Biochemist: Our target is a eukaryotic urease, probably a single domain of it, and the binder is a 90-residue miniprotein. Here are the two chains.

Target: MKLSPREVEKLSLHNAGYLAQKRLARGLQLNYTEAVALIATQILEFVRDGDKTVAELMDLGKQLLGRRQVLPAVPHLLHTVQVEGTFPDGTKLITVHDAIASEDGNLKLALHGSFLPGRE

Starting binder: GSSFFSFPSFIFRLGGVIIQLSPGDFSSEEDIESFVEKYNLTEEEREAFLEGFEELEELAKNEDASDEEILEVLQEFSEILEAIFRRRRR

Predicted starting complex, target first:
């Protein structure tokens, strides 16, 4: 089986996001690329869920990761993440400002669509 | 001056999604030195961090850089961060 270049790109992003979720669930601090991947993929998951506006997704994106969920340099390097999402009425941009601004993220939102927290 | 001490903005495609990153707090040499002091980086760690910064800045100037090239450089920078921080503290 041979994947198209576009299919390879999609798998890479989803794999990166899924791996970031696994590390987050283990209590590990995310590096820069893991944080970007988690935010981007979670926004896309919520777009696919179909029940949120762009404004709600922008606010949600700020809630995913806090300073305690990432390595120390990451809040200094990652201020804005902008994701292009496909909605039924067209393609729209979701811009997450101050992506990592709180001490703690909302792990329920950050782990949405994963197997966790299956233990507790 | 030199933009060596500015974290650049990037626009790239990953997984069919356009991602735009913009700098946070690292906009001057003072910000970097404050970071080095705050986390007590060794001289070796400081140089590795700054070399990663330089590579990101060179990448941002390359308007022909592929998405794969951008991702590779970001991943290398992430490995530098992991080397500095994962073994010593949370």
């Amino acid at each position: 089986m041979k994947l198209s270049p576009r299919e390879v790109e999609k798998l890479s992003l989803h794999n990166a996001g899924y791996l970031a979720q696994k590390r987050l669930a283990r209590g590990l601090q995310l590096n820069y690329t893991e944080a970007v991947a988690l935010i981007a993929t979670q926004i896309l998951e919520f777009v696919r869920d179909g029940d949120k506006t762009v404004a709600e997704l922008m606010d949600l994106g700020k809630q995913l990761l806090g300073r305690r969920q990432v390595l120390p340099a990451v809040p200094h390097l990652l201020h804005t993440v902008q994701v292009e999402g496909t909605f039924p009425d067209g393609t729209k941009l979701i811009t997450v400002h101050d992506a990592i601004a709180s001490e703690d993220g909302n792990l329920k939102l950050a782990l949405h669509g994963s197997f966790l927290p299956g233990r507790e | 001056g030199s933009s060596f001490f500015s974290f650049p903005s990037f626009i790239f495609r990953l997984g069919g999604v356009i991602i735009q990153l913009s700098p946070g707090d690292f906009s001057s040499e003072e910000d970097i030195e404050s970071f080095v002091e705050k986390y007590n980086l060794t001289e070796e760690e400081r140089e590795a961090f700054l070399e990663g910064f330089e590579e990101l800045e060179e990448l941002a100037k390359n308007e022909d850089a592929s998405d794969e090239e951008i991702l590779e450089v970001l991943q290398e920078f992430s490995e530098i961060l992991e080397a500095i921080f994962r073994r010593r503290r949370r």

How does the starting design sit?

Structural biologist: First, a caution: every structure and every binding result we discuss is computed, and none has been measured. In the model, the binder's second strand and the loop after it lie along target residues His79 to Glu84. Binder Val17 packs on target Leu13, Leu44 and Val83, while binder Asp25 hydrogen-bonds to target His76. The binder's third helix covers another patch, with Leu74 on target Tyr32, Phe77 on target Leu77 and Phe85 on target Pro72. Binder Glu82 forms a salt bridge with target Arg23.

Biochemist: Take Phe53Tyr/Arg86Lys first. Phe53, in helix 2, packs on target Leu77. Arg86, near the end of helix 3, hydrogen-bonds to the backbone of target Gln29. What happens?

Structural biologist: Predicted binding is essentially unchanged, so the starting design remains the working design. Tyr53 still packs on Leu77, but Lys86 has no lasting contact. Tyrosine keeps the aromatic ring, which may be why the first change is tolerated; the bond from Arg86 seems to matter little.

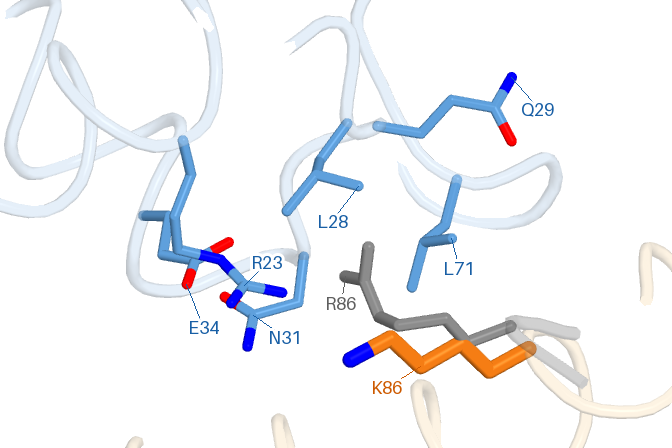
Arg86Lys in close-up, with the old side chain gray, the new one orange and target residues, including Arg23, Gln29 and Glu34, blue. These views use one predicted model apiece and draw its polar contacts as dashes; the text follows the consensus of the predictions, so the two can differ.

Biochemist: Next, Ile18Arg/Gln20Thr, both in strand 2. Ile18 packs on target Glu84, and Gln20 on target Gln82.

Structural biologist: This design is a better predicted binder and becomes the working design. Arg18 still lies against Glu84, now with an opposite charge in place of a greasy side chain. Thr20 packs on Gln82 and hydrogen-bonds to it through both backbone and side chain. A likely reason is that polar and charged groups suit this stretch better than isoleucine does, though the two substitutions are not separated.

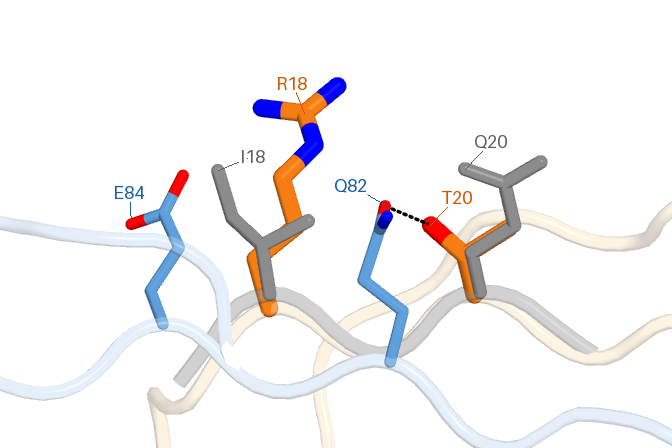
Ile18Arg and Gln20Thr beside target residues Gln82 and Glu84.

Biochemist: Now Gly15Thr/Val17Ile. Gly15, in the loop before strand 2, shares a backbone hydrogen bond with target Lys10. Val17 packs on target Leu13 and Leu44.

Structural biologist: The pair is predicted to be severely damaging, and the working design stands. The model finds no reliable way to dock this variant, so there are no new contacts to read. Both new side chains are bulkier than the old ones, so crowding is a reasonable guess, but the blame can't be assigned to either.

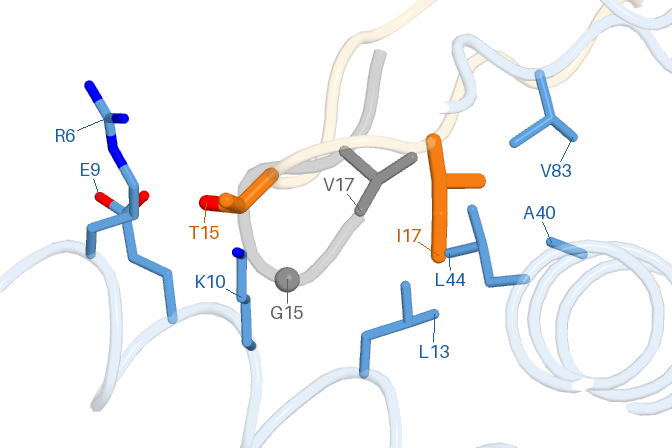
Gly15Thr and Val17Ile, with the variant laid onto the earlier design's pose, near target residues Lys10, Leu13 and Leu44.

Biochemist: Consider Ser22Pro/Glu82Arg. Ser22, in the loop after strand 2, makes backbone hydrogen bonds with target His79 and Thr80. Glu82, in helix 3, has its salt bridge with target Arg23, a hydrogen bond to Asn31 and packing on Leu71.

Structural biologist: Predicted binding is far weaker, and this design is dropped. Again the docking is unresolved. Proline has no backbone N–H to offer, and Arg82 would bring a positive charge towards Arg23. Either could contribute.

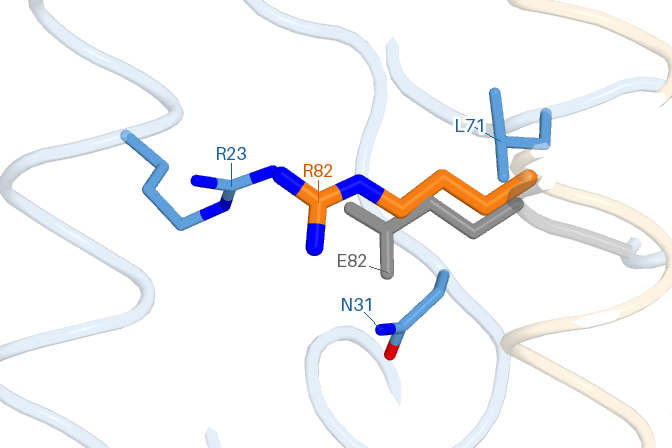
Glu82Arg, with the variant laid onto the earlier design's pose, near target residues Arg23, Asn31 and Leu71.

Biochemist: What about Phe35Leu/Leu74Tyr? Phe35, in helix 1, packs on target Pro72, Ala73 and His76. Leu74, in helix 3, packs on target Tyr32.

Structural biologist: It scores far below the working design in the predictions, so nothing is carried forward. No dependable interface emerges. Leucine lacks the ring that covered three target residues, and tyrosine is larger than leucine and adds a hydroxyl; the pair doesn't show which hurts.

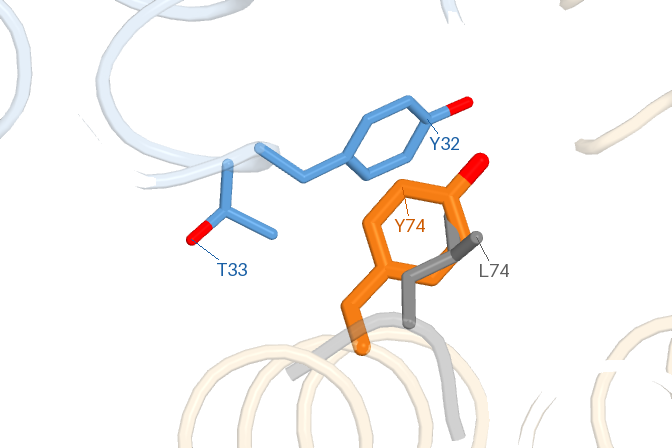
Leu74Tyr, with the variant laid onto the earlier design's pose, near target residues Tyr32 and Thr33.

Biochemist: Stay on helix 3 with Leu74Asn/Ser78Thr. Leu74 is still on target Tyr32. Ser78 packs on target Asn31 and hydrogen-bonds to Thr33, including its backbone.

Structural biologist: This too is predicted to be highly damaging, and the working design is kept. The model can't place the variant convincingly. Asparagine is polar where leucine met an aromatic ring, which may explain part of the loss, but Ser78Thr could share the responsibility.

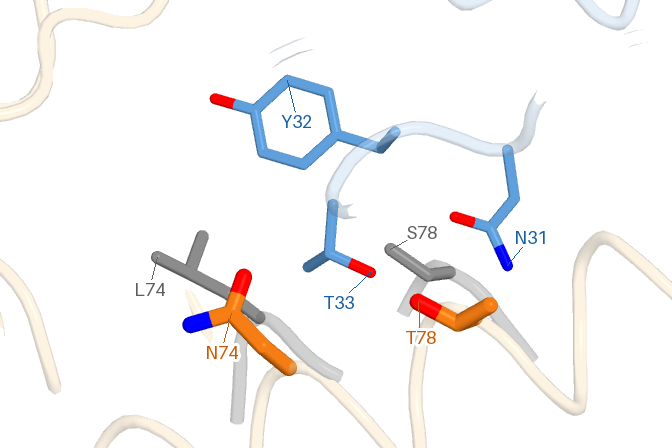
Leu74Asn and Ser78Thr, with the variant laid onto the earlier design's pose, near target residues Asn31, Tyr32 and Thr33.

Biochemist: Then Glu82Met/Phe85Ile. Glu82 holds target Arg23 and Asn31 and packs on Leu71; Phe85, one turn along, packs on target Pro72.

Structural biologist: A poorer predicted binder, so the working design doesn't change. Met82 packs on Leu71, Pro72 and Ala73, and Ile85 on Pro72 and Ala73. Even with that added nonpolar contact, the salt bridge and the Asn31 bond are gone, since methionine has no charge. That loss is a plausible cause.

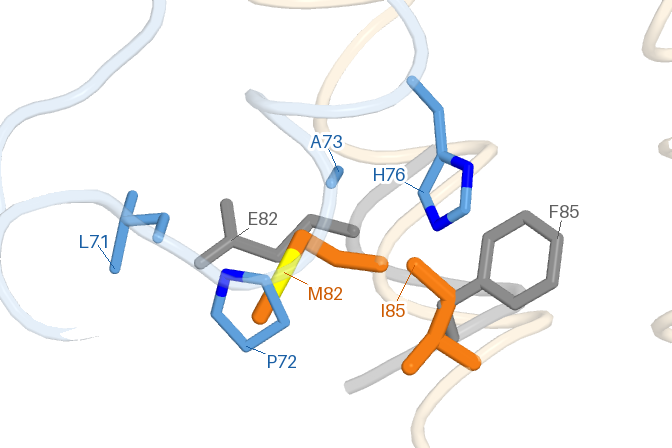
Glu82Met and Phe85Ile, with the old binder laid onto the new pose, near target residues Leu71, Pro72 and Ala73.

Biochemist: Does Glu82Met fare differently with another partner, as in Leu74Phe/Glu82Met? Leu74 packs on target Tyr32, and Glu82's contacts are as before.

Structural biologist: Predicted binding is reduced here as well, and the design is set aside. Phe74 stays on Tyr32, but Met82 only grazes Leu71. Elsewhere, binder Gln75 loses its hydrogen bond to target Thr33. Losing the charge at position 82 again fits the result, although Phe74 may contribute.

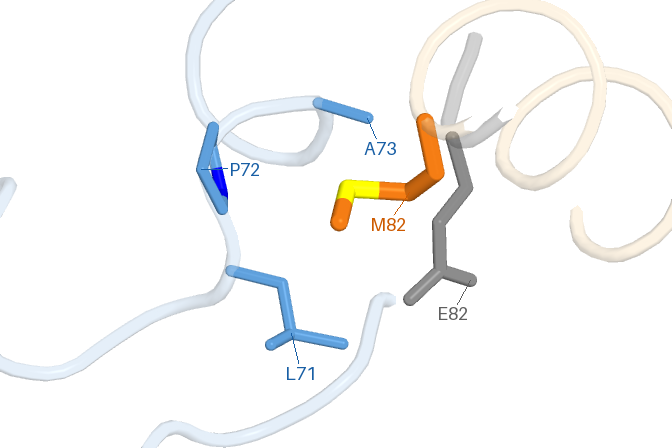
Glu82Met, with the old binder laid onto the new pose, near target residues Leu71, Pro72 and Ala73.

Biochemist: Try acids: Leu14Asp/Gln75Asp. Leu14, in strand 1, packs on target Leu13. Gln75, in helix 3, hydrogen-bonds to target Thr33.

Structural biologist: The pair is predicted to be damaging, and the working design continues. The binder shifts on the target: Asp14 ends up against Glu9, and Asp75 has no stable partner. Two negative charges side by side are unfavorable, a likely part of the problem.

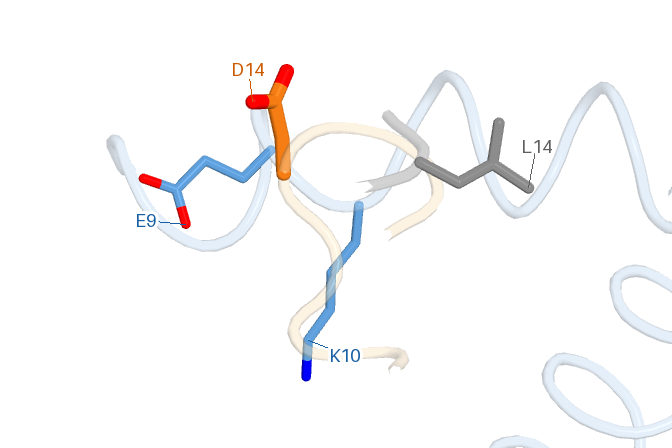
Leu14Asp, with the old binder laid onto the new pose, near target residues Glu9 and Lys10.

Biochemist: Now Pro23Ala/Gln75Leu. Pro23, in the loop, only brushes target His76, Leu77 and His79. Gln75 has its bond to Thr33.

Structural biologist: This one is tolerated, with predicted binding about level, so the working design is retained. Ala23 packs on Leu77, and Leu75 packs on Thr33 where glutamine had bonded to it. Packing may make up for the lost bond.

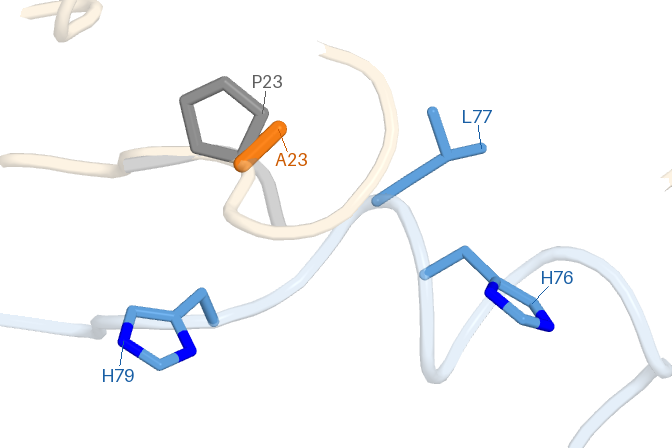
Pro23Ala near target residues His76, Leu77 and His79.

Biochemist: Ser78Gln/Leu81Tyr puts two larger side chains on helix 3. Ser78 touches target Asn31 and Thr33, and Leu81 packs on target Ala73.

Structural biologist: Predicted binding is drastically weaker, and the substitutions are not kept. The bound arrangement is too uncertain to describe new contacts. Size is the simplest inference: there may be little spare room at one or both positions.

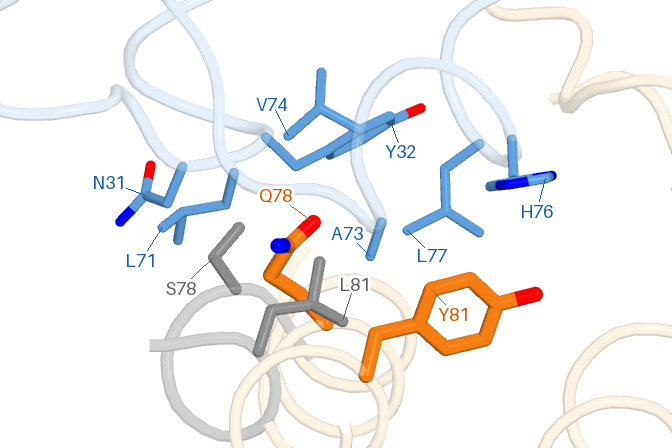
Ser78Gln and Leu81Tyr near target residues including Asn31, Tyr32, Ala73 and Leu77.

Biochemist: What of Phe49Asp/Phe77Met? Phe49, in helix 2, packs on target Ala73, and Phe77, in helix 3, on target Leu77.

Structural biologist: It scores below the working design, which stays in place, by prediction. Met77 still packs on Leu77, but Asp49 has no steady contact. A charged aspartate is a poor substitute for a ring packed on alanine, so Phe49Asp is a reasonable suspect, not a proven one.

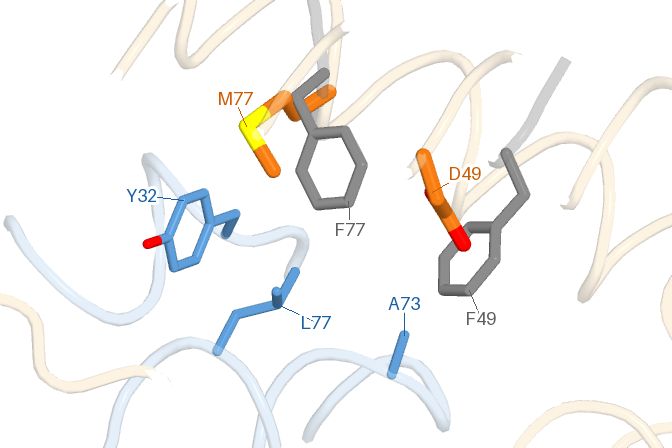
Phe49Asp and Phe77Met near target residues Tyr32, Ala73 and Leu77.

Biochemist: Back to the loop, with Ser22Tyr/Phe85Leu. Ser22 has backbone bonds with target His79 and Thr80; Phe85 packs on target Pro72.

Structural biologist: Predicted binding is improved, and this is the new working design. Tyr22 loses those backbone bonds but packs on Thr80, and Leu85 packs on both Pro72 and Ala73. Nearby, binder Gly24 and Asp25 gain hydrogen bonds to target His79. The larger side chain at 22 probably covers more of the target, but credit belongs to the pair.

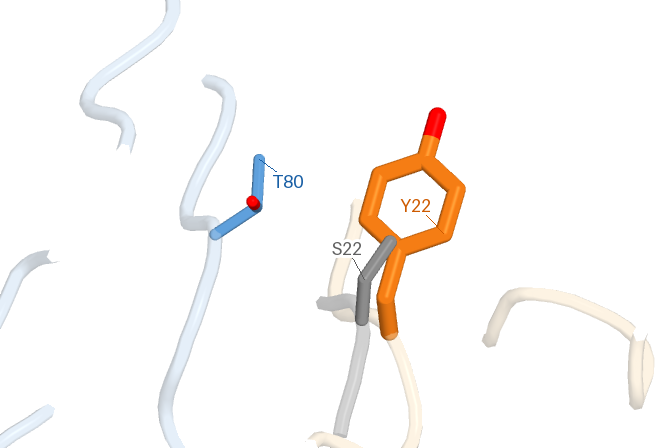
Ser22Tyr near target residue Thr80.

Biochemist: In this working design, Glu82 packs on target Leu71, Pro72 and Ala73 and hydrogen-bonds to Ala73's backbone. Phe77 packs on Leu77. How does Phe77Met/Glu82Asn do?

Structural biologist: Worse: it is a weaker predicted binder, and the working design holds. Met77 scarcely reaches Leu77, and Asn82 keeps the backbone bond but packs only on Ala73. Asparagine is shorter than glutamate, so thinner packing at both positions is a fair explanation.

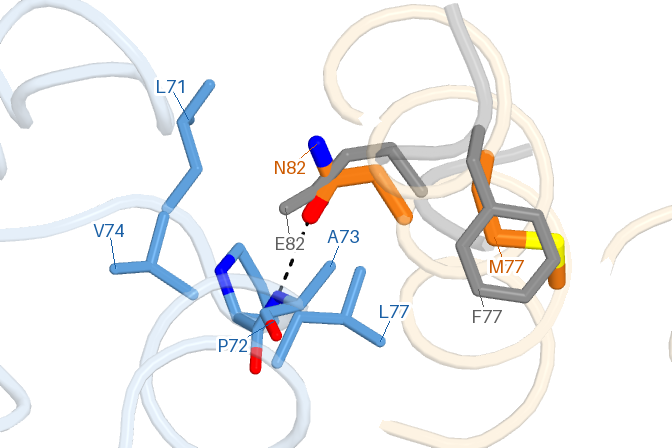
Phe77Met and Glu82Asn near target residues Leu71, Pro72, Ala73 and Leu77.

Biochemist: And if Glu82Asn comes instead with Leu71Met? Leu71, at the start of this helix's contact face, just grazes target Thr33.

Structural biologist: Predicted binding is unchanged, and the working design is not replaced. Met71 packs on Thr33, while Asn82 keeps Leu71, Ala73 and the backbone bond. So Glu82Asn need not be costly, which points some suspicion at Phe77Met in the previous design, unless Met71 is compensating here.

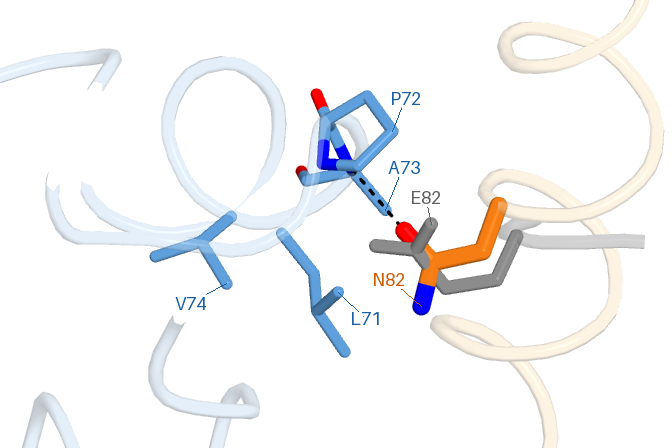
Glu82Asn near target residues Leu71, Pro72 and Ala73.

Biochemist: Gly15Arg/Phe35Asn returns to two earlier positions. Gly15 has its backbone bond with target Lys10; Phe35 now only skims target His76.

Structural biologist: The pair is predicted to be damaging, and the working design survives. Arg15 comes just within reach of Glu9 but loses the Lys10 bond, and Asn35 has no stable contact. Binder Asp25 also loses its hydrogen bond to His76. Lost contact is the likely theme, with no single culprit.

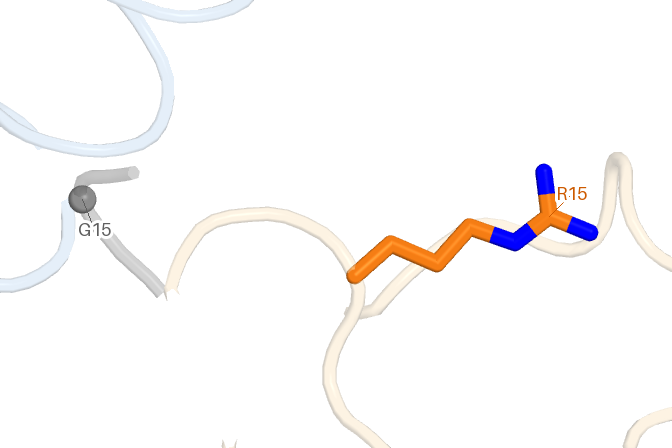
Gly15Arg, with the old binder laid onto the new pose and no target residue close enough to be drawn.

Biochemist: Next is Leu21Tyr/Asp25Asn. Leu21, in strand 2, packs on target Tyr32, Val36 and Val81. Asp25, in the loop, bonds to and packs on target His76 and His79.

Structural biologist: Predicted binding drops sharply, so this design is discarded. Tyr21 packs on Leu77 instead, and Asn25 keeps only a hydrogen bond to His76. The strand's backbone bonds to Gln82 and Glu84 vanish too. Tyrosine is bulkier and more polar than leucine, which may suit that nonpolar site poorly; Asn25 also gives up a negative charge.

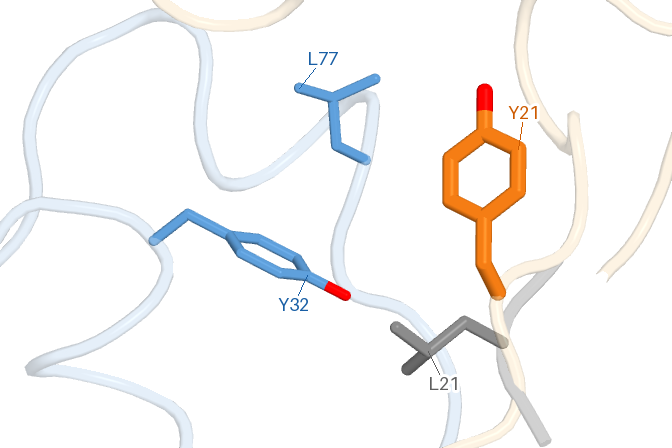
Leu21Tyr, with the old binder laid onto the new pose, near target residues Tyr32 and Leu77.

Biochemist: Ala48Glu/Leu59Val lies in helix 2, and neither old residue has a steady target contact. Can it matter?

Structural biologist: Yes, greatly: it is a far better predicted binder and becomes the working design. Yet Glu48 and Val59 don't touch the target steadily either. Binder Leu74 gains packing on Thr33 and a backbone hydrogen bond to it, and Gln75 gains one to Asn31, while Gly15 loses its bond to Lys10. These modest exchanges don't explain so large a gain.

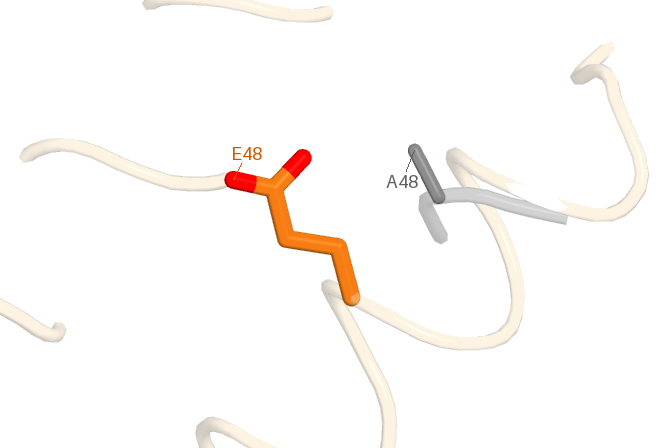
Ala48Glu, with no target residue close enough to be drawn.

Biochemist: Last, Ser34Asn/Leu56Met/Phe77Met. Ser34 in helix 1 and Leu56 in helix 2 have no steady target contact; Phe77 packs on target Tyr32 and Leu77.

Structural biologist: Predicted binding is stronger again, and the triple substitution is carried forward. Met77 packs on Leu77, Met56 lightly touches Tyr32, and Asn34 remains without a contact. Binder Phe53 regains Leu77, and Ser78 now packs on Tyr32 and bonds to its backbone. Flexible methionines may let neighbors settle, but Phe77Met was in two weaker designs earlier, so its effect seems to depend on its surroundings.

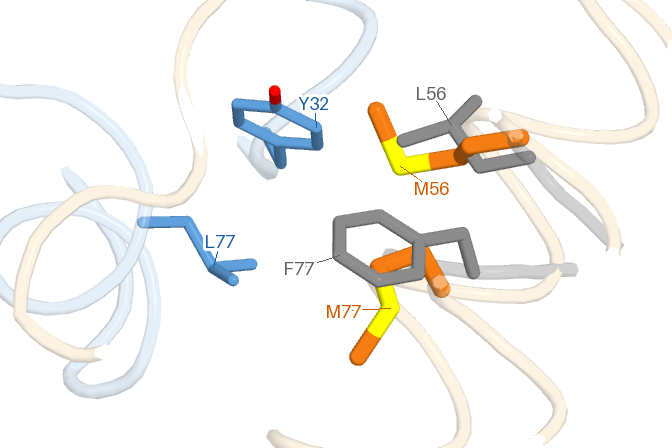
Leu56Met and Phe77Met near target residues Tyr32 and Leu77.

Biochemist: So where does that leave us?

Structural biologist: This last working design is the best of the series, with predicted binding far stronger than the start's.

Final binder: GSSFFSFPSFIFRLGGVRITLYPGDFSSEEDIENFVEKYNLTEEEREEFLEGFEEMEEVAKNEDASDEEILEVLQEMSEILEAILRRRRR

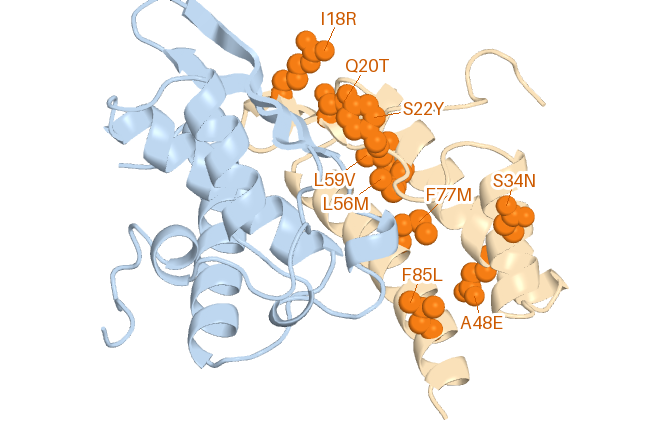
The whole final complex, with the target pale blue, the binder pale orange and the side chains that differ from the start shown as orange spheres.

Biochemist: What, then, does this target want from a binder?

Structural biologist: The predictions favor three things. Along target residues Thr80 to Glu84, they favor a strand with polar or charged side chains facing out: Thr20 on Gln82, and Arg18 on Glu84, which also has a salt bridge from Arg13. Tyr22 on Thr80 belongs to an improved pair, while proline there appeared in a failed one.

Next, they favor compact nonpolar residues where the target is nonpolar: Leu14 on Leu13, Val17 on Leu13 and Leu44, and Leu21 on Val36 and Val81. An acid at 14, beside Glu9, looks unwise. Asp25 is worth keeping for His76 and His79.

On helix 3, they favor Leu74 against Tyr32 and Thr33, a small Ser78, and Leu81 and Leu85 over the Pro72 and Ala73 patch. Every replacement tried at 74 or 78 came in a weaker design, though always with a partner. At 82, glutamate is the safe choice; asparagine can be tolerated, while methionine and arginine appeared only in weaker designs. Positions 53, 75 and 86 look more forgiving, although aspartate at 75 was in a losing pair. And Ala48Glu/Leu59Val is a reminder that residues away from the interface can matter greatly to the prediction, for reasons the contacts don't reveal.